Designing an antibody Fv against Cro repressor

The target, Cro repressor: MNLIKEAVLLAGGTSKAAKACGVSPRAVNKWVRNGRLPRTEHSGETNHAQRLSEASGGSFSAAELLRLLKASVHGEEVTRLGTDGSALNVPVQASSVEVAP

The starting Fv: VH: QVQLVQSGAEVKKPGASVKVSCKAFGYNFLLYFIHWVRQAPGQGLEWVGWIVPGIRMKKYAQKFQGRVTMTRDTSISTAYMELSRLRSDDTAVYYCARADVFTNSGDLDVWGQGTMVTVSS VL: DIQMTQSPSSVSASVGDRVTIACRASQDIDDDLNWYQQRPGKAPQLLIYAADRLHSGVPSRFSGSGSGTDFTLTINSLQPEDFATYYCQQTDQTPLTFGGGTKLEIK

Predicted complex (target, then binder):
């Protein structure tokens, strides 16, 4: 399980999510497998997060989902290199090493 | 360094509510699921639900639906689980545990120390 | 819901022994299977994820195998610190479900 899989389930499952986003079920399954949305979503060329949120009846905010997924893209390299201390959310913060007393 | 620290033990009467806190240290609280798992004395592990602090997304096991509320305060990196209408079979140690939101969201790699909740007359 | 059946419920063994613990899922979960160790009075700790991958810091005497419905945890050359209860867990879907546990006791 992962964040994208749970968002797709809240939107009514793969078939309903695909219909809402105007893509194939195969594309949705790829998002779930990769744990992320396409780069066109991050560039603003598509509205998949919004369509998923709408299909879920507003069970989650599209803006919050997209912000979290963008933090993943920016932080992936930092996590791979170790404990560099960057927060991976939006707004970006220090890493898990720097969080709280 | 990475750790989850839970609030102290609670003794409650049937019909009351309990709210357990789980404070995160040493990692980005917004990028991990917080799962809640309980263990009755001498028994196995039972999943209660999860919250994603970064998105306020949540899911509860059906058995707890209507009695459990999971929240968080991102300013103090703290997750909460509140269980209402307590009964004696809710007596358990309640754990919070984290999992990465992106790839392994059921892999509970860091656990809190547990909070004993005792429900007795 | 996916039921996880774990066996045996307890095992007695000596330091240096090889111990195998079985876990069966009620449906195909691919490799979405974890193992946890729980020492008395402590929280569980992740040992193995994705059926056969050791979590960071876990000794190589621990290994996991299996896919689909049948999984095993093996401890080669049992050490004194290995006496604990072991749980399998499926991560394929919610509700996340755990095996009933296997208590490993010193002989």

The site joins the target's N-terminal Met1, Asn2 and first helix (Leu3, Lys5, Glu6, Leu10) with target Phe60 and a later helix bearing Glu64, Leu65, Leu68 and Ser72. Both antibody chains surround target Met1, while the heavy-chain loops cover the neighboring hydrophobic surface. Numbering runs sequentially along each chain, without an antibody numbering scheme. The structures are modeled, so read every effect on binding as a prediction rather than a measurement.

1. What does heavy-chain p.Leu31Asn + p.Arg56Trp + p.Phe102Glu + p.Ser105Trp do to the starting design, our first incumbent? It gives a far poorer predicted binder. The variant cannot be placed reliably, so only the old contacts offer clues. Heavy-chain Leu31 (CDR-H1) and Phe102 (CDR-H3) rest against target Leu68 and Ser72, Arg56 (CDR-H2) pairs with target Glu64, and Ser105 (CDR-H3) lies against target Met1. Making two hydrophobic contacts polar while adding two bulky rings may disrupt too much.

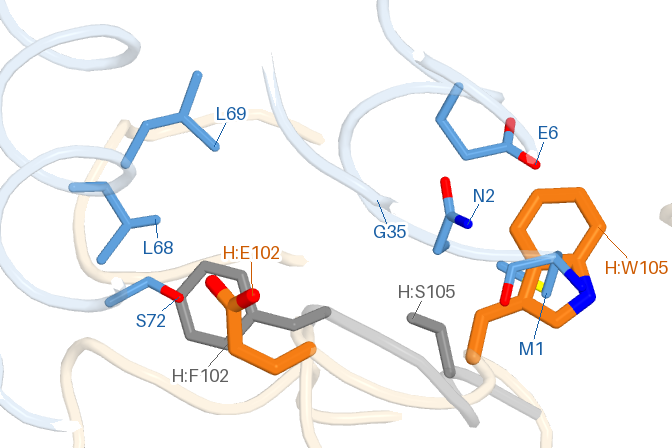
Heavy-chain p.Ser105Trp + p.Phe102Glu are overlaid on the earlier pose, with old side chains gray, new ones orange, and target residues including Met1, Leu68 and Ser72 blue. In every panel, a dashed line is a polar contact in that particular model; a bond that most other predictions lack is treated as absent in the text.

2. How does heavy-chain p.Gly26His + p.Leu30Asp + p.His35Arg + p.Arg56Tyr fare? It scores below the incumbent. In CDR-H1, position 35 trades packing on target Met1 for a salt bridge to target Glu6, while positions 26 and 30 stay peripheral. Heavy-chain Phe33 and Trp50 also lose target Met1, and Tyr56 cannot keep the bridge to target Glu64. One new charge pair apparently fails to cover these losses.

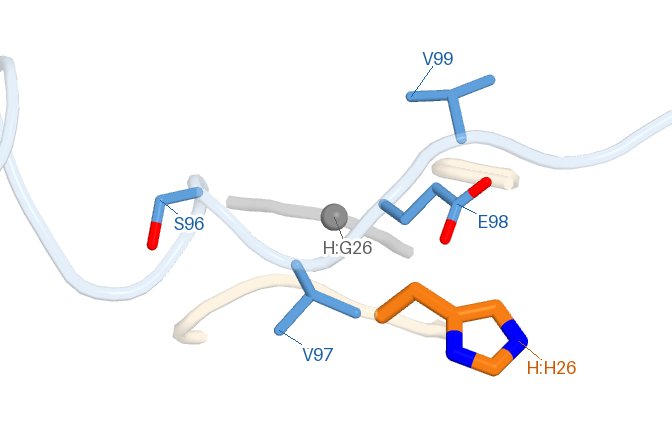
Heavy-chain p.Gly26His is shown with target Ser96 through Val99.

3. What follows from heavy-chain p.Tyr27Lys + p.Leu31Val + p.Ile55Leu + p.Gly106Pro? The set is predicted to be deleterious. In CDR-H2, Leu55 reaches target Leu68 but gives up target Phe60 and Leu65, suggesting that even isomers fit this patch differently. The pose shifts, and heavy-chain Val101 loses its backbone hydrogen bond to target Leu3, perhaps because proline constrains CDR-H3.

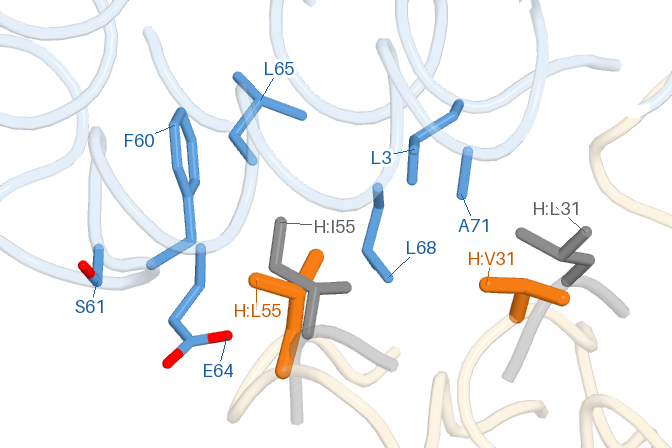
Heavy-chain p.Ile55Leu + p.Leu31Val appear with target Phe60, Glu64, Leu65 and Leu68.

4. Where does heavy-chain p.Leu30Gln + p.Leu31Ile + p.Thr103Phe + p.Gly106Met leave the design? By the model, it is much less likely to bind. No dependable pose emerges. In the incumbent, CDR-H3 Thr103 and Gly106 only graze the target's N-terminus, so larger residues might crowd it, although the CDR-H1 changes beside target Leu68 could also be responsible.

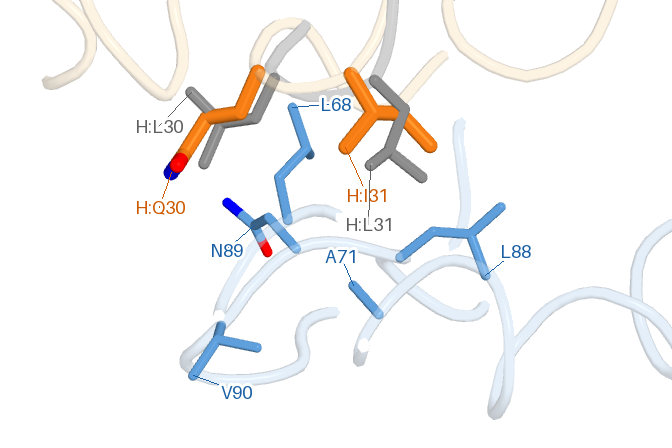
Heavy-chain p.Leu31Ile + p.Leu30Gln are overlaid on the earlier pose with target Leu68 and Ala71.

5. Does heavy-chain p.Met57Leu + light-chain p.Thr91His change the prediction? The pair is predicted to be about neutral, and the incumbent stays. In CDR-H2, Met57 touches target Leu3, Glu6, Leu10 and Phe60, whereas leucine keeps only target Leu10. In CDR-L3, His91 preserves the backbone hydrogen bond to target Met1, which needs no particular side chain. The methionine's wider reach seems dispensable.

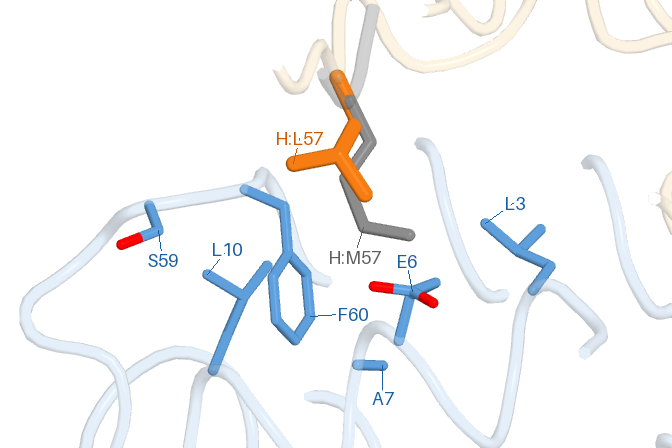
Heavy-chain p.Met57Leu is shown with target Leu3, Glu6, Leu10 and Phe60.

6. What happens with heavy-chain p.Leu30Val + p.Lys59Tyr? The variant scores far below the incumbent. Heavy-chain position 30 merely brushes target Leu68 either way, but CDR-H2 Tyr59 exchanges lysine's salt bridge with target Glu6 for a glancing contact with target Leu10. Heavy-chain Phe33 and His35 also slip off target Met1. The lost charge pair is the likelier cause.

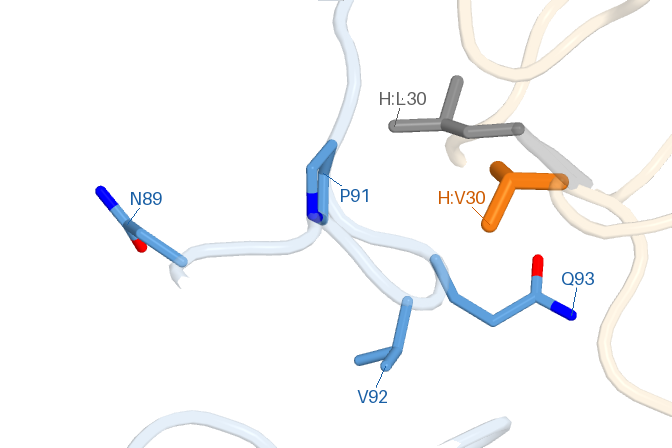
Heavy-chain p.Leu30Val appears with target Asn89, Pro91, Val92 and Gln93.

7. How does the design respond to heavy-chain p.Gly26Met + p.Ile55Arg? It becomes a much poorer predicted binder, with no trustworthy pose. Heavy-chain Gly26 has no steady contact to lose, but Ile55 nestles against target Phe60, Glu64 and Leu65. A charged group probably suits this largely hydrophobic patch badly, despite the nearby glutamate.

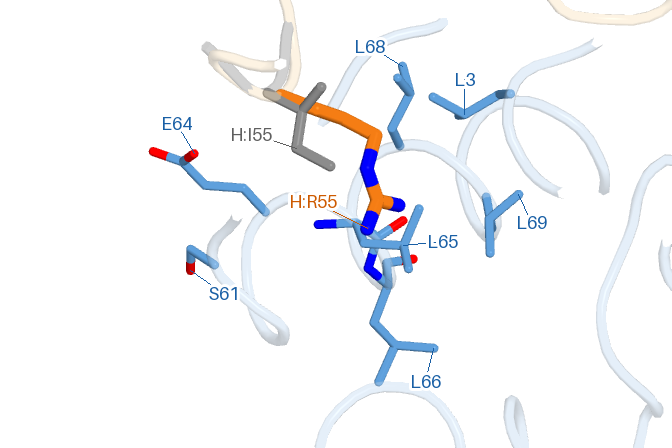
Heavy-chain p.Ile55Arg is overlaid on the earlier pose with target Leu3, Glu64, Leu65 and Leu68.

8. What comes of heavy-chain p.Leu30Thr + p.Ile55Met + p.Val101Leu + p.Asp107Trp? This is a better predicted binder and becomes the incumbent. Flexible, nonpolar heavy-chain Met55 keeps isoleucine's contacts and adds target Leu3 and Leu68. In CDR-H3, Leu101 retains the backbone bond to target Leu3, while Trp107 makes no steady contact. The shifted pose gives light-chain Asp92 a salt bridge to target Lys5, though heavy-chain Leu31 leaves target Leu68. Methionine's broader packing is a plausible contributor, but the round does not isolate it.

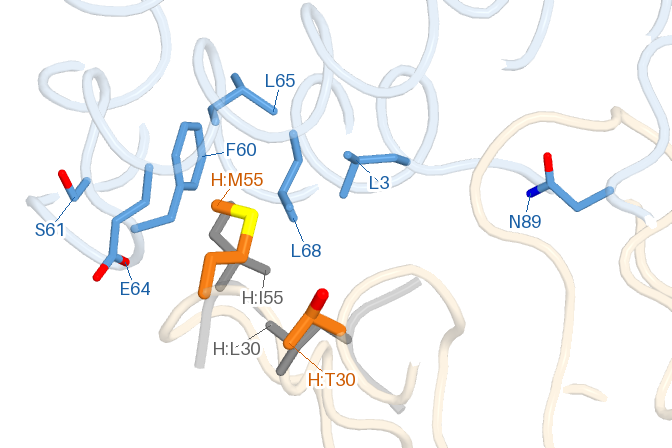
Heavy-chain p.Ile55Met + p.Leu30Thr appear with target Leu3, Phe60, Glu64, Leu65 and Leu68.

9. What is the effect of heavy-chain p.Tyr32Leu + p.Phe33Leu + p.Met55Lys + p.Ser105Ile? It is predicted to be strongly deleterious, and the placement becomes uncertain. Lysine would put a charge where heavy-chain Met55 meets the hydrophobic patch. Removing the CDR-H1 Phe33 ring from target Met1, Asn2 and Glu6 may add to the cost.

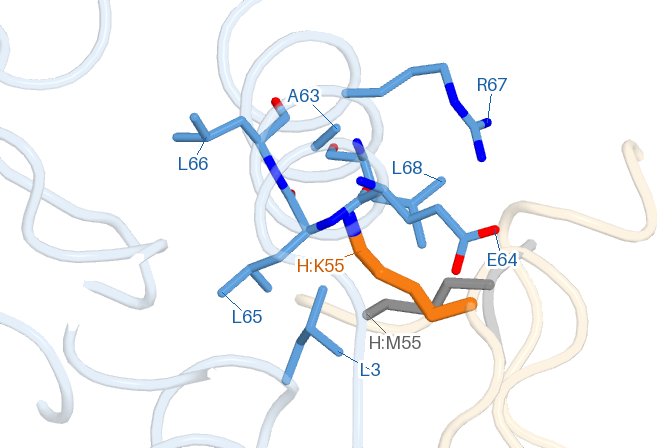
Heavy-chain p.Met55Lys is overlaid on the earlier pose with target Leu3, Glu64, Leu65 and Leu68.

10. How does heavy-chain p.Phe33Tyr + p.Thr103Ser + p.Trp107Glu + light-chain p.Thr91Asn compare? It scores about level with the incumbent and is not kept. Heavy-chain Tyr33 replaces phenylalanine's packing with a hydrogen bond to the backbone of target Leu3. Light-chain Asn91 gains a backbone bond to target Met1, but heavy-chain His35 and light-chain Leu96 lose their packing there. The gains and losses may cancel.

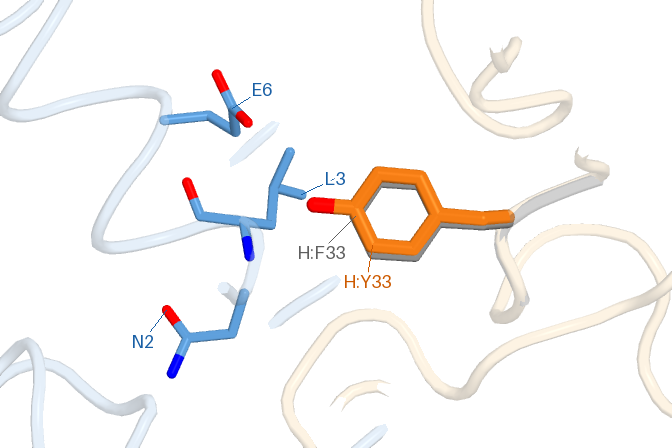
Heavy-chain p.Phe33Tyr is shown with target Asn2, Leu3 and Glu6, the old binder superposed on the new pose.

11. What does heavy-chain p.Tyr27Leu + p.Gly106Tyr bring? The model finds the variant less likely to bind. In CDR-H3, Tyr106 lies against target Met1 and hydrogen-bonds to target Glu6, while CDR-H1 position 27 has no steady contact. However, heavy-chain Asn104 and light-chain Leu96 lose contacts with target Met1, and the salt bridge to target Lys5 breaks. The added ring seems to displace existing interactions.

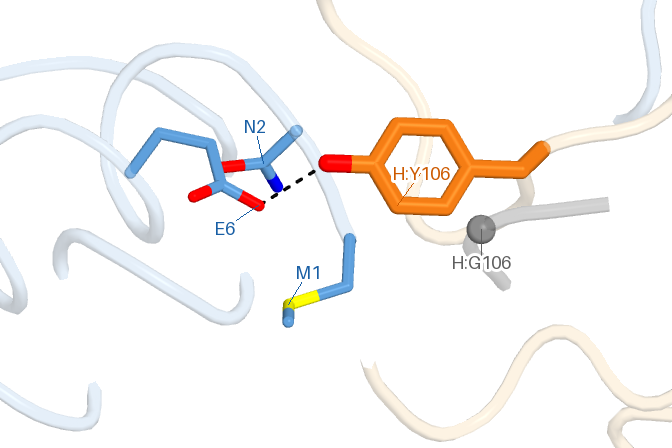
Heavy-chain p.Gly106Tyr appears with target Met1, Asn2 and Glu6.

12. Where does heavy-chain p.Met57Leu + p.Ala99Asn land? It scores above the incumbent, and both substitutions carry forward. Heavy-chain Leu57 again narrows its packing to target Leu10, and CDR-H3 Asn99 just reaches target Met1, where alanine has no steady contact. The pose shifts, but these contacts do not explain the gain.

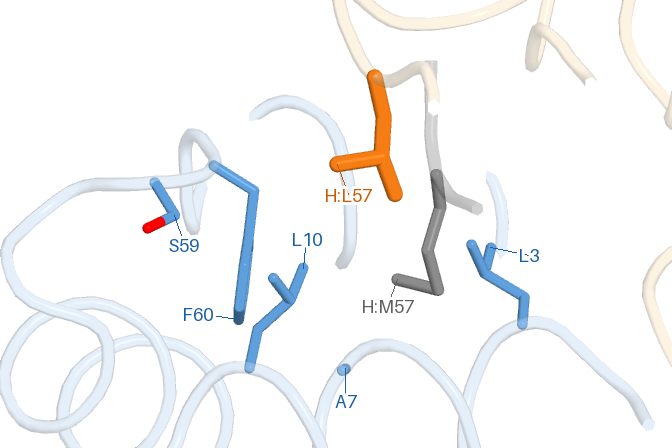
Heavy-chain p.Met57Leu is shown with target Leu3, Ala7, Leu10 and Phe60.

13. What results from heavy-chain p.Asn104Arg + p.Val110Leu, both in CDR-H3? The predicted effect is roughly neutral, so the incumbent remains. Heavy-chain Arg104 keeps asparagine's packing against target Arg33 and adds a backbone bond to target Met1, while position 110 has no steady contact. Bringing two positive charges together might offset the extra bond.

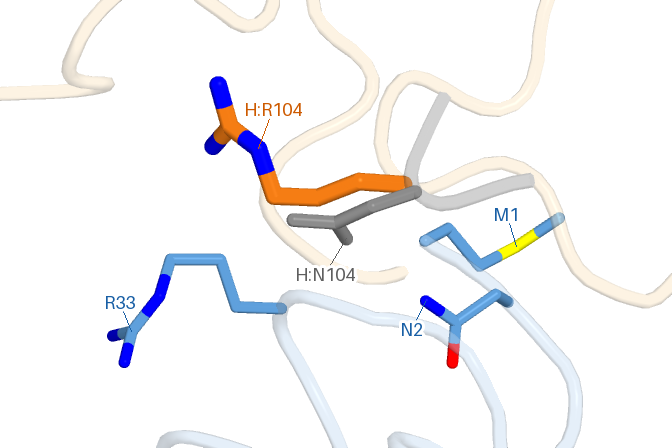
Heavy-chain p.Asn104Arg appears with target Met1, Asn2 and Arg33, the old binder superposed on the new pose.

14. How does heavy-chain p.Ser105His + p.Trp107Tyr, in the same loop, turn out? The pair is predicted to be beneficial and gives the new incumbent. Local contacts do not show why, since heavy-chain His105 loses serine's backbone bond to target Met1 and position 107 still has no steady partner. The benefit may come from the shifted pose, in which heavy-chain Leu31 meets target Leu68 and Ala71, and heavy-chain Phe33 meets target Leu3.

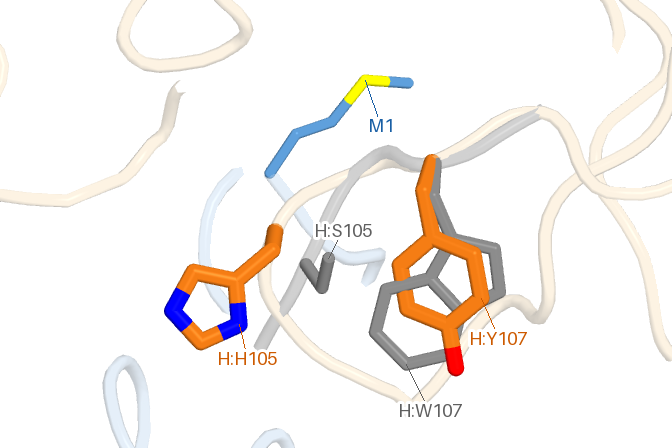
Heavy-chain p.Ser105His + p.Trp107Tyr appear with target Met1, the old binder superposed on the new pose.

15. What about heavy-chain p.Leu31Glu + p.Phe102His? The result is a far poorer predicted binder. Heavy-chain Phe102 by now spans target Leu3, Ile4, Gly35, Leu68, Leu69 and Ser72, and histidine keeps only the last two. Heavy-chain Glu31 loses target Leu68 and only skims target Ala71. Both polar replacements appear ill suited to this leucine-rich surface.

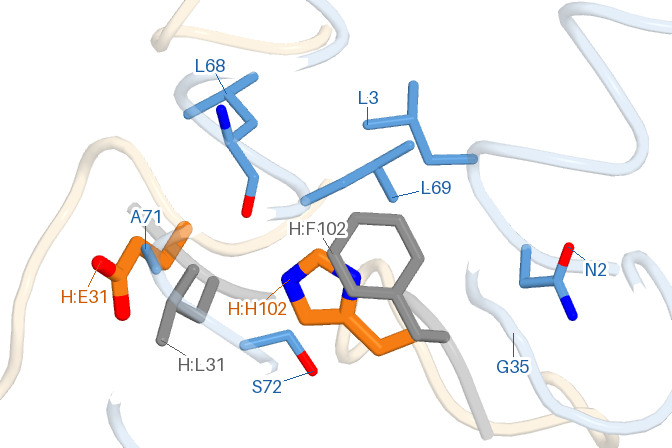
Heavy-chain p.Phe102His + p.Leu31Glu are shown with target Leu3, Leu68, Leu69, Ala71 and Ser72.

16. What does the model make of heavy-chain p.Phe33Met + p.Leu101Ile + light-chain p.Thr91Val + p.Asp92Leu? It rates the variant less likely to bind. Both heavy-chain replacements keep their predecessors' contacts, and light-chain Val91 gains a backbone bond to target Met1. Yet CDR-L3 Leu92 loses aspartate's salt bridge and hydrogen bond with target Lys5, and heavy-chain Leu31 leaves target Leu68 and Ala71. These losses probably dominate.

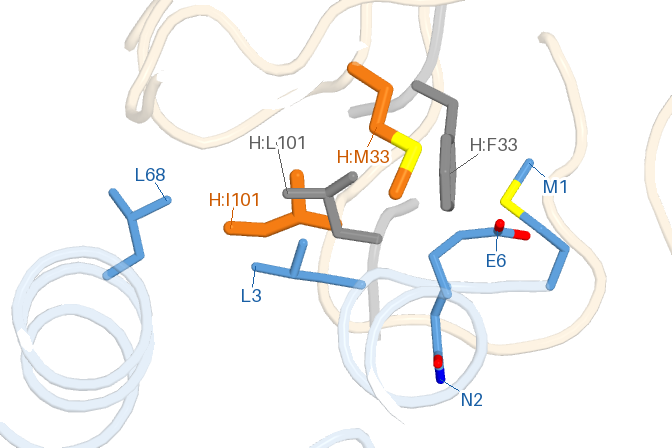
Heavy-chain p.Phe33Met + p.Leu101Ile appear with target Met1, Asn2, Leu3 and Leu68.

17. How does heavy-chain p.Thr30Ser + p.Val52Leu + p.Leu57Ile + p.Gly106Leu perform? It scores far below the incumbent. The first three positions keep their contacts, while heavy-chain Leu106 presses on target Met1, which glycine only grazes. Heavy-chain His35 loses that residue, and heavy-chain Phe33 loses target Asn2 and Leu3. Extra bulk may again be unsettling the fit around the N-terminus.

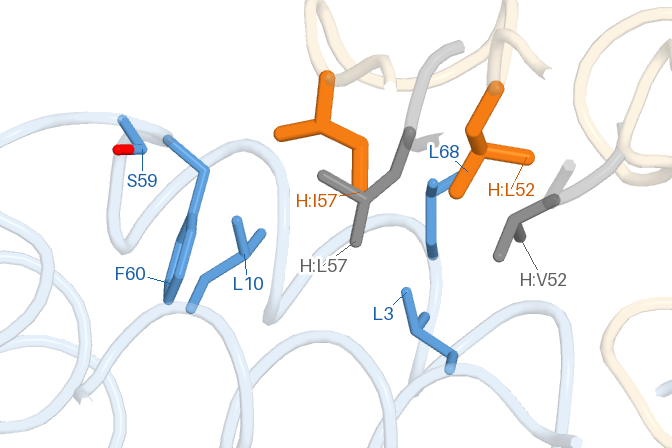
Heavy-chain p.Leu57Ile + p.Val52Leu are shown with target Leu3, Leu10, Phe60 and Leu68.

18. What follows from heavy-chain p.Phe102Asn + light-chain p.Asp92Gly? The pair is predicted to be deleterious. Heavy-chain Asn102 forms hydrogen bonds with target Asn2, Gly35 and Ser72 but gives up the ring's broad packing. Light-chain Gly92 keeps the backbone bond to target Lys5 without the salt bridge. The new polar contacts apparently cannot replace what is removed.

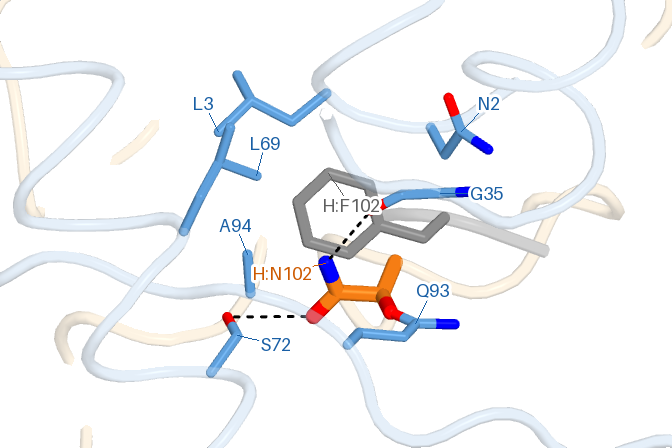
Heavy-chain p.Phe102Asn appears with target Asn2, Leu3, Gly35, Leu69 and Ser72.

The best design overall comes from round 14 and is a far better predicted binder than the start. It carries heavy-chain p.Leu30Thr + p.Ile55Met + p.Met57Leu + p.Ala99Asn + p.Val101Leu + p.Ser105His + p.Asp107Tyr, with the light chain unchanged.

Its sequence: VH: QVQLVQSGAEVKKPGASVKVSCKAFGYNFTLYFIHWVRQAPGQGLEWVGWIVPGMRLKKYAQKFQGRVTMTRDTSISTAYMELSRLRSDDTAVYYCARNDLFTNHGYLDVWGQGTMVTVSS VL: DIQMTQSPSSVSASVGDRVTIACRASQDIDDDLNWYQQRPGKAPQLLIYAADRLHSGVPSRFSGSGSGTDFTLTINSLQPEDFATYYCQQTDQTPLTFGGGTKLEIK

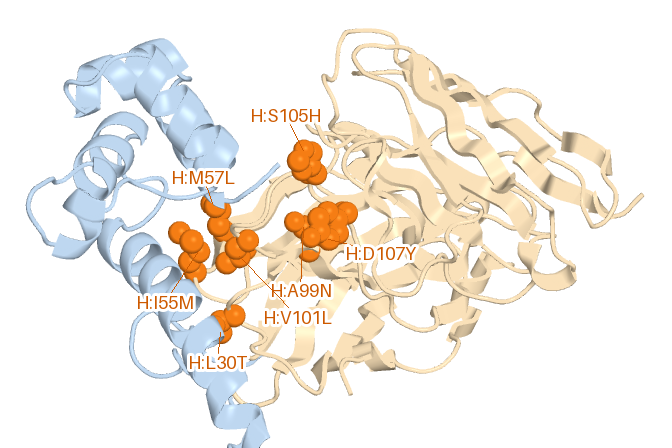
The final complex shows the target in pale blue and the binder in pale orange, with side chains that differ from the start as orange spheres.

What does this target want from a binder? Every round combines substitutions, so preferences at single positions are inferences. The predictions favor nonpolar cover for target Leu3, Phe60, Leu65, Leu68 and Leu69, supplied by heavy-chain Met55, Phe102 and Leu31. They also favor complementary charges along the first helix, with heavy-chain Lys59 facing target Glu6 and light-chain Asp92 facing target Lys5. In the favored arrangement, heavy-chain Phe33, His35 and Trp50 and light-chain Leu96 enclose target Met1, while heavy-chain Leu101 bonds backbone to backbone with target Leu3.

The predictions disfavor a positive charge at heavy-chain position 55, polar residues at heavy-chain positions 31 and 102, and the removal of either charge pair. They also favor leaving heavy-chain Gly106 alone, since every variant that replaces it is a poorer predicted binder, even when the new side chain makes contacts of its own.